User: What surface does this nanobody cover on its target, the large subunit of bacterial methylmalonyl-CoA mutase?

Target: MTFNQPPPYSPRVVMAKTSLDGHWRGITIVEHALREAGFEIVLLGMATRDEIMSAVIQEDPDLVGLNVGGRLDLVLSLVDEIAKLESPPPVIVGGIITPSAKRTLEALGVDAFPPGSKLTSIVEAAKRLTNFN

Starting nanobody: EVQLVESGGGLVQPGGSLRLSCAASDYDGPPVLMGWYRQAPGKGREFVAAILTDGTAPYADSVKGRFTISRDNSKNTVYLQMNSLRAEDTAVYYCAAWTVVPPPRLYWGQGTQVTVSS

Folding the sequences together gives this model.
Amino acid sequence: MTFNQPPPYSPRVVMAKTSLDGHWRGITIVEHALREAGFEIVLLGMATRDEIMSAVIQEDPDLVGLNVGGRLDLVLSLVDEIAKLESPPPVIVGGIITPSAKRTLEALGVDAFPPGSKLTSIVEAAKRLTNFN
Amino acid sequence: EVQLVESGGGLVQPGGSLRLSCAASDYDGPPVLMGWYRQAPGKGREFVAAILTDGTAPYADSVKGRFTISRDNSKNTVYLQMNSLRAEDTAVYYCAAWTVVPPPRLYWGQGTQVTVSS
Repeated sequence: MTFNQPPPYSPRVVMAKTSLDGHWRGITIVEHALREAGFEIVLLGMATRDEIMSAVIQEDPDLVGLNVGGRLDLVLSLVDEIAKLESPPPVIVGGIITPSAKRTLEALGVDAFPPGSKLTSIVEAAKRLTNFN
Repeated sequence: EVQLVESGGGLVQPGGSLRLSCAASDYDGPPVLMGWYRQAPGKGREFVAAILTDGTAPYADSVKGRFTISRDNSKNTVYLQMNSLRAEDTAVYYCAAWTVVPPPRLYWGQGTQVTVSS
């Protein structure tokens, strides 16, 4: 099969859970879908804000994926810190997300996927945000 | 740079009410999101409430039903009405504002003390 141009690389995604109750879709189900689409995944499991930031700096990912359990404050804090980086990666968020939290995150440029979001929609967003086919 | 000026903190008895305000100035475009965080002694800063220009307002679970955030877009001023105050609401309350110019930037006020004590 032909490989297209752009360059032959796998975009890197750092993925983390921010709480014990972020069970929407399960982070491993999203991980597997992204791996099947060609992404390289660095999965932290459940991680603190500082652990997530350390991983983002160390791994220099093309995308950050967060599975949250209703902790909008933690997500807003991470978005702010990531935005201070020289080349900030885009952020997507899944899990327990109220409609008002979703609107808030989207107003800040963060794609949000509450319960019931399709896996294909999450993969499509990841491809778009990383310019990957 | 965005400047945020807070007011309205003070000492209040449990069950009492306070209203905080925060005015934004020196911005290139109106902040899309304004809100409040708080920090109790020995704890990290936690989200309280925020409000978009369209009135959409997420709240922390701990304050839902007791606190109401509102916004006057013409003055870029945000208000936090705090009712049924409890000792655990004691904290320094910080105004926060976010711009939409990518990357988004978060600005903080100086903080105003709220003390709930009998």

Reply: A mostly helical patch, with exposed leucines among polar and charged residues. Numbering is sequential along each chain, not an antibody scheme. All structures and binding effects here are computed and would need confirming by experiment.

User: The binder's P58, in CDR2, rests against target L72, S100 and T104. What is the predicted effect of P58N?

Reply: Positive, and strongly so; this design becomes the parent. Asparagine still touches L72 and adds hydrogen bonds to S100 and T104. Its amide probably satisfies hydroxyls that proline cannot, outweighing the contacts that binder F47 loses with target L72 and L76.

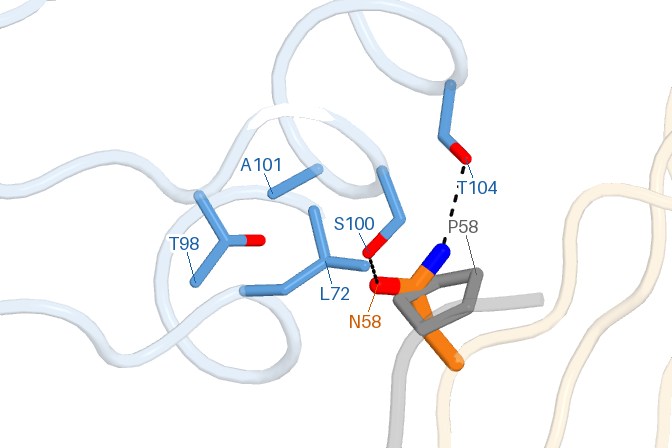
P58N near target L72, S100 and T104, with the old side chain gray, the new one orange and target residues blue. Dashes in these pictures mark polar contacts in a single prediction; the discussion ignores those that don't recur across predictions.

User: Would N58M plus P104V bind more weakly than the parent, or more strongly? The binder's P104, in CDR3, touches target L108.

Reply: Much more weakly, the model predicts. Methionine keeps only target L72, and valine merely grazes D80 and L108. The missing hydrogen bonds are a likely cause, but the changes cannot be separated.

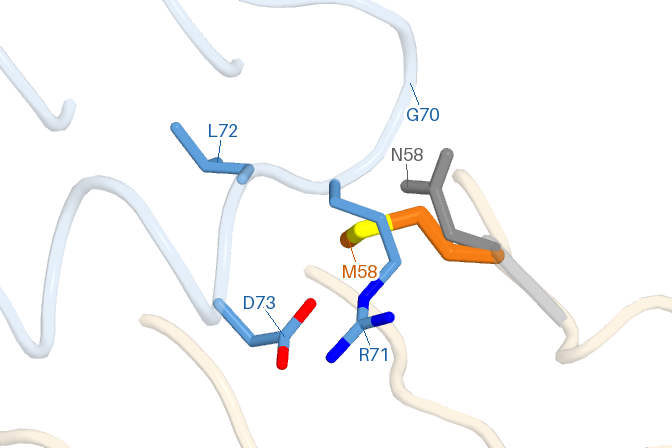
N58M near target R71, L72 and D73, with the old binder laid onto the new pose.

User: In CDR2, L52 lies against target R103, T104 and A107, while A57 brushes target S100. Should I prioritize L52M with A57G?

Reply: No, predicted binding falls sharply. The binder sits differently, with methionine on target L72, S100 and A101 and glycine making no lasting contact. Either change could be behind the shift.

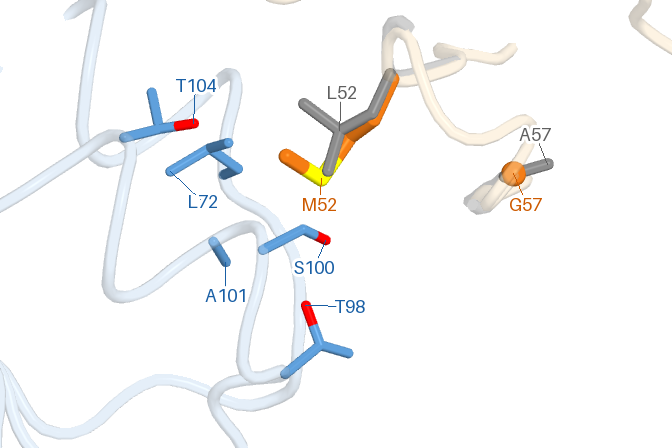
L52M and A57G near target L72, S100 and A101, with the old binder laid onto the new pose.

User: After N58L alone, replacing the asparagine bonded to target S100 and T104, how well does the binder bind?

Reply: Probably far less well; no reliable pose is predicted. Leucine is similar in size but cannot hydrogen-bond through its side chain, which suggests this site needs polarity.

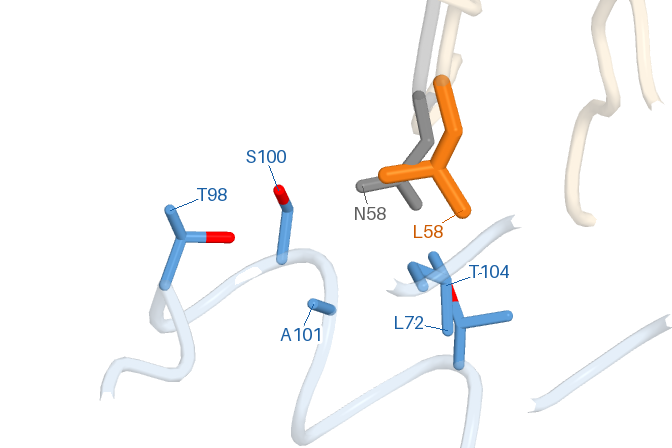
N58L near target L72, S100 and T104.

User: Does L52S, at the leucine covering target R103, T104 and A107, loosen the binder's hold?

Reply: Yes, the predicted hold is greatly reduced, and the model settles on no clear placement. Serine is presumably too small and polar to cover that stretch of helix.

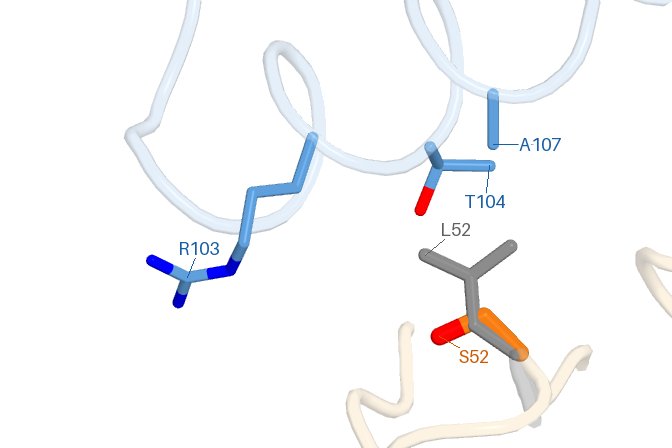
L52S near target R103, T104 and A107, with the variant laid onto the parent's pose.

User: The binder's T56, in CDR2, touches target S100 and hydrogen-bonds to R103. What is expected of T56L?

Reply: It is expected to diminish binding. Leucine touches both residues but makes no hydrogen bond, so threonine's hydroxyl probably matters. Binder L52 also loses target A107, though F47 regains target L76.

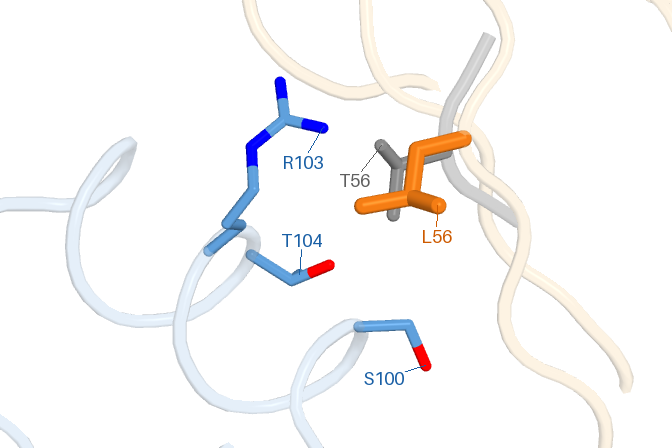
T56L near target S100, R103 and T104.

User: And the predicted effect of T56W, at that same contact with target S100 and R103?

Reply: Strongly negative. Tryptophan reaches both, but again the hydrogen bond goes, as does binder L52's contact with target A107. The bulky ring may crowd this spot more than leucine does.

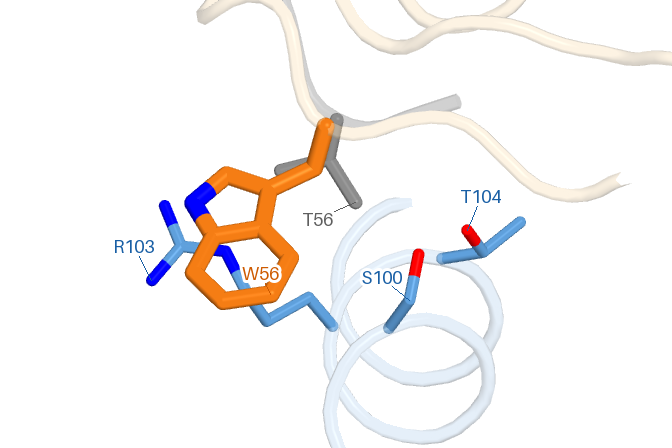
T56W near target S100, R103 and T104.

User: The binder's L106, in CDR3, leans on target D80. Would T56K with L106T be weaker or stronger?

Reply: Far weaker, most likely, as no dependable pose emerges. Lysine would bring positive charge near target R103, and threonine shortens the reach toward D80; either might be responsible.

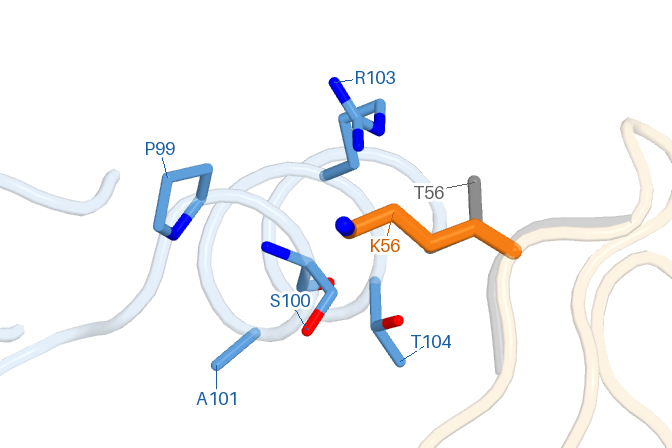
T56K near target S100 and R103, with the variant laid onto the parent's pose.

User: Is P104L, replacing the proline against target L108, worth prioritizing?

Reply: Yes, predicted binding rises, and this becomes the parent, retaining N58. Leucine reaches target A83, and binder W98 gains a hydrogen bond to target D80. The longer nonpolar side chain may seat CDR3 better against that helix.

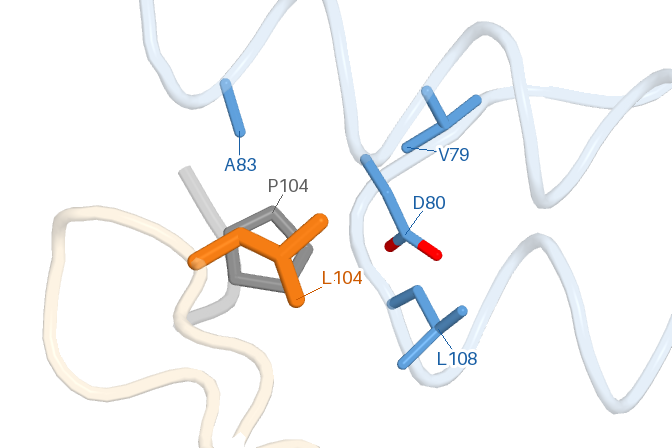
P104L near target D80, A83 and L108.

User: With binder L104 touching target A83, how well does L104I bind?

Reply: Less well than the parent, by prediction. Isoleucine meets target L108 instead, and W98's bond to target D80 disappears. Branching close to the backbone seems to suit this position less.

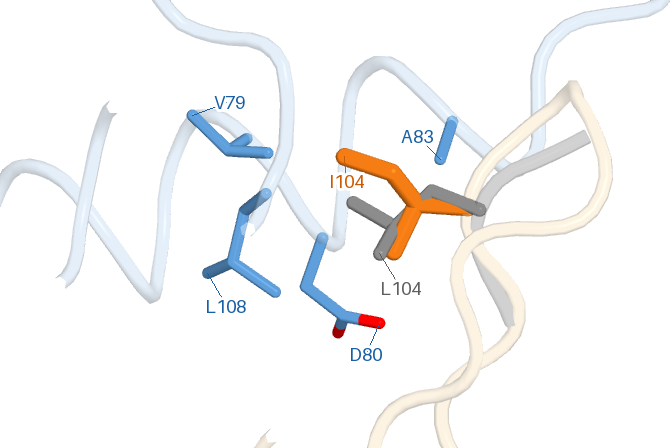
L104I near target D80, A83 and L108.

User: Does L52G, removing the side chain against target R103, T104 and A107, weaken the hold?

Reply: Yes, the modelled hold is reduced. Glycine keeps no stable contact and the pose changes, suggesting that leucine helps position the binder.

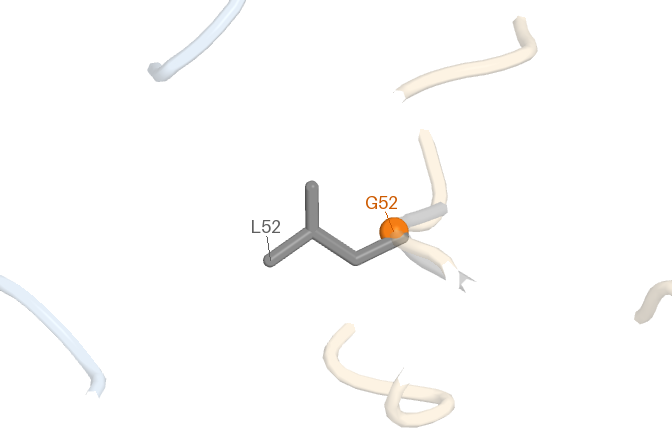
L52G, with the old binder laid onto the new pose and no target residue close enough to draw.

User: The binder's L33, in CDR1, meets target T104 and L108. What should I expect from L33I?

Reply: Lower predicted binding. Isoleucine keeps both contacts, but binder W98 gains contact with target L76 and V79 and loses its bond to D80. The altered shape may nudge the tryptophan.

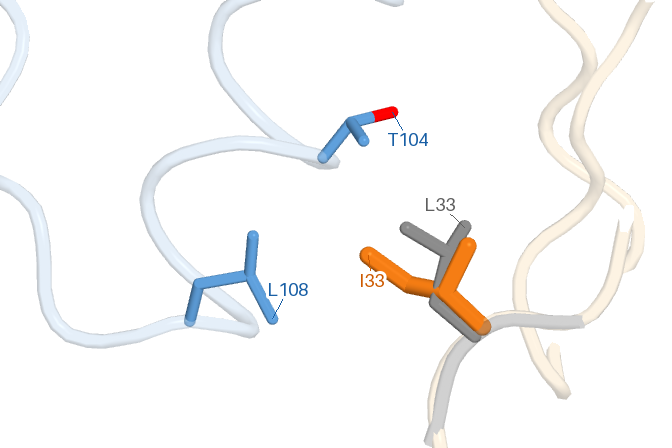
L33I near target T104 and L108.

User: Binder L52 still covers target R103, T104 and A107, and in this parent N58 also bonds to the backbone of target S100 and A101. What effect do L52Y and N58R have together?

Reply: A very negative one is predicted, with no trustworthy pose. Both side chains are larger and may not fit, but neither can be singled out.

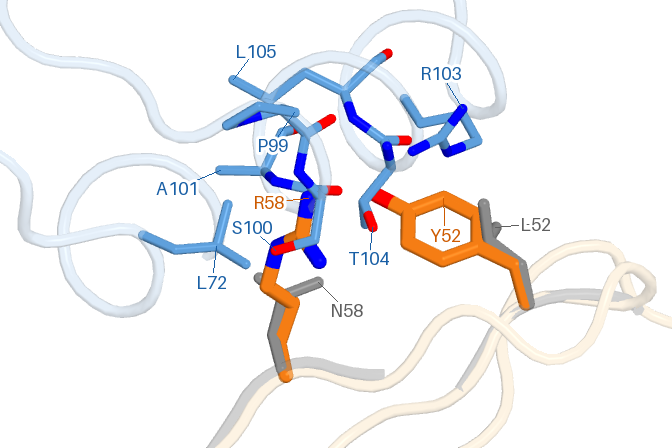
N58R and L52Y near target L72, S100, R103 and T104, with the variant laid onto the parent's pose.

User: The binder's V100, in CDR3, touches target L108. Is V100T weaker or stronger?

Reply: Probably neither; the predictions are roughly equal, and the parent keeps valine. Threonine preserves the contact, likely because its shape is so similar.

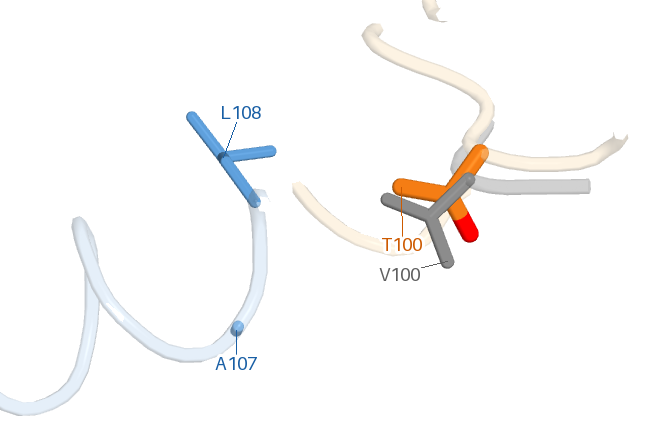
V100T near target A107 and L108.

User: Should I prioritize A57T, where the alanine only skims target S100?

Reply: No, computed binding falls. Threonine finds no lasting partner, and binder T56 no longer nestles against target R103. The branched side chain may disturb CDR2 indirectly.

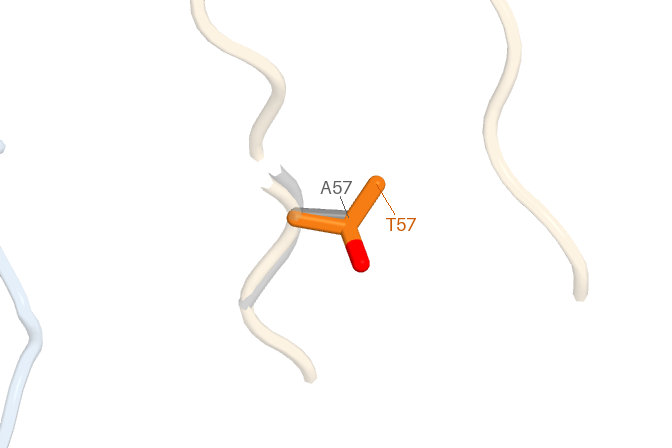
A57T, with the old binder laid onto the new pose and no target residue close enough to draw.

User: How well does the binder do after L104G, at its contact with target A83?

Reply: Much less well, the model predicts. Glycine hardly reaches target D80 and A83, W98 loses its hydrogen bond, and binder V100 leaves target L108. Without the leucine, CDR3 probably lacks support.

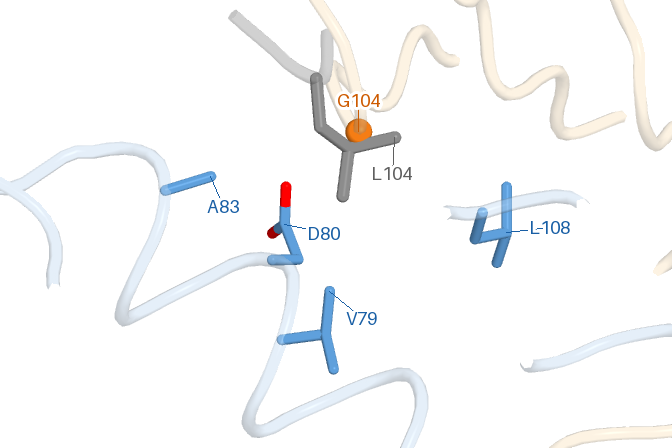
L104G near target D80, A83 and L108.

User: Does N58D with V100I reduce the hold? They replace the asparagine bonded around target S100 and the valine on target L108.

Reply: Yes, greatly, in the prediction. Aspartate still bonds to target S100 and T104 but not to the backbone, plausibly because it lacks asparagine's hydrogen donor. Isoleucine keeps L108, while W98's bond to target D80 goes. Neither change is tested alone.

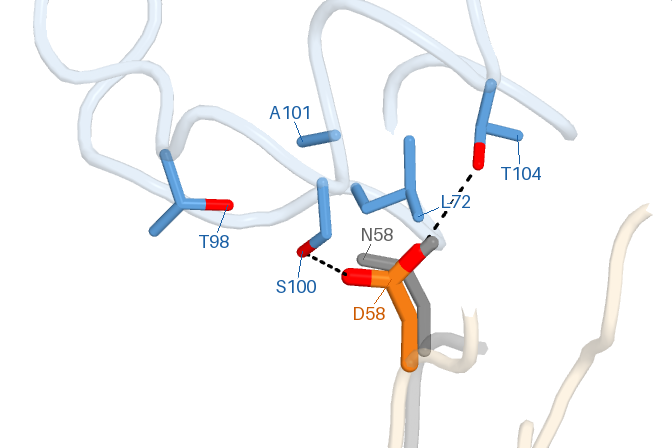
N58D near target S100, A101 and T104.

User: In CDR3, the parent's P103 has no persistent target contact, and L106 touches target D80. What is expected of P103A with L106R?

Reply: They are expected to enhance binding, and both are kept. Arginine forms a salt bridge with D80, despite the like charge of target K84 nearby, while alanine makes no steady contact. The charge pairing is the likelier explanation, though replacing proline could also alter the loop.

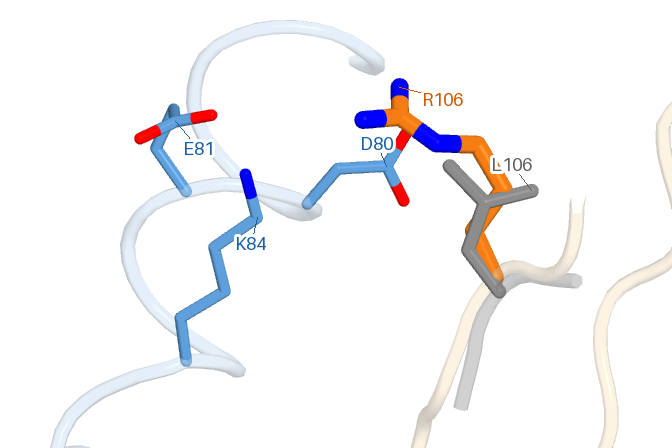
L106R near target D80, E81 and K84.

User: Which design is best overall?

Reply: That one, carrying P58N, P103A, P104L and L106R. Its modelled interface is confident, and it is predicted to bind far better than the start.

Final nanobody: EVQLVESGGGLVQPGGSLRLSCAASDYDGPPVLMGWYRQAPGKGREFVAAILTDGTANYADSVKGRFTISRDNSKNTVYLQMNSLRAEDTAVYYCAAWTVVPALRRYWGQGTQVTVSS

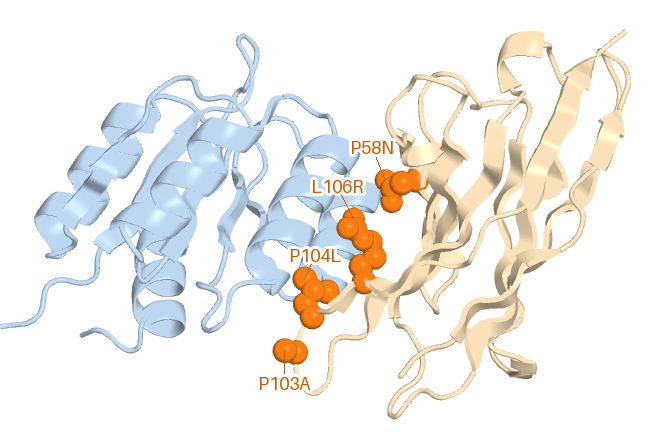
The final complex, with the target pale blue, the binder pale orange and side chains that differ from the start as orange spheres.

User: What does this target want from a binder?

Reply: Around target S100 to T104, the predictions favor compact hydrogen-bonding side chains: asparagine at binder position 58 and threonine at 56, with binder D54 forming a salt bridge to target R103. For nonpolar cover, they favor leucines at binder positions 33, 52 and 104, spanning target T104, A107, L108 and A83, while framework F47 meets target D73 and L76. At target D80, they favor a hydrogen bond from W98 and, more tentatively, arginine at binder position 106. Valine and threonine serve about equally at binder position 100.

They argue against nonpolar replacements at binder positions 56 and 58, tiny residues at 52 and 104, and branching next to the backbone at 33, 57 and 104.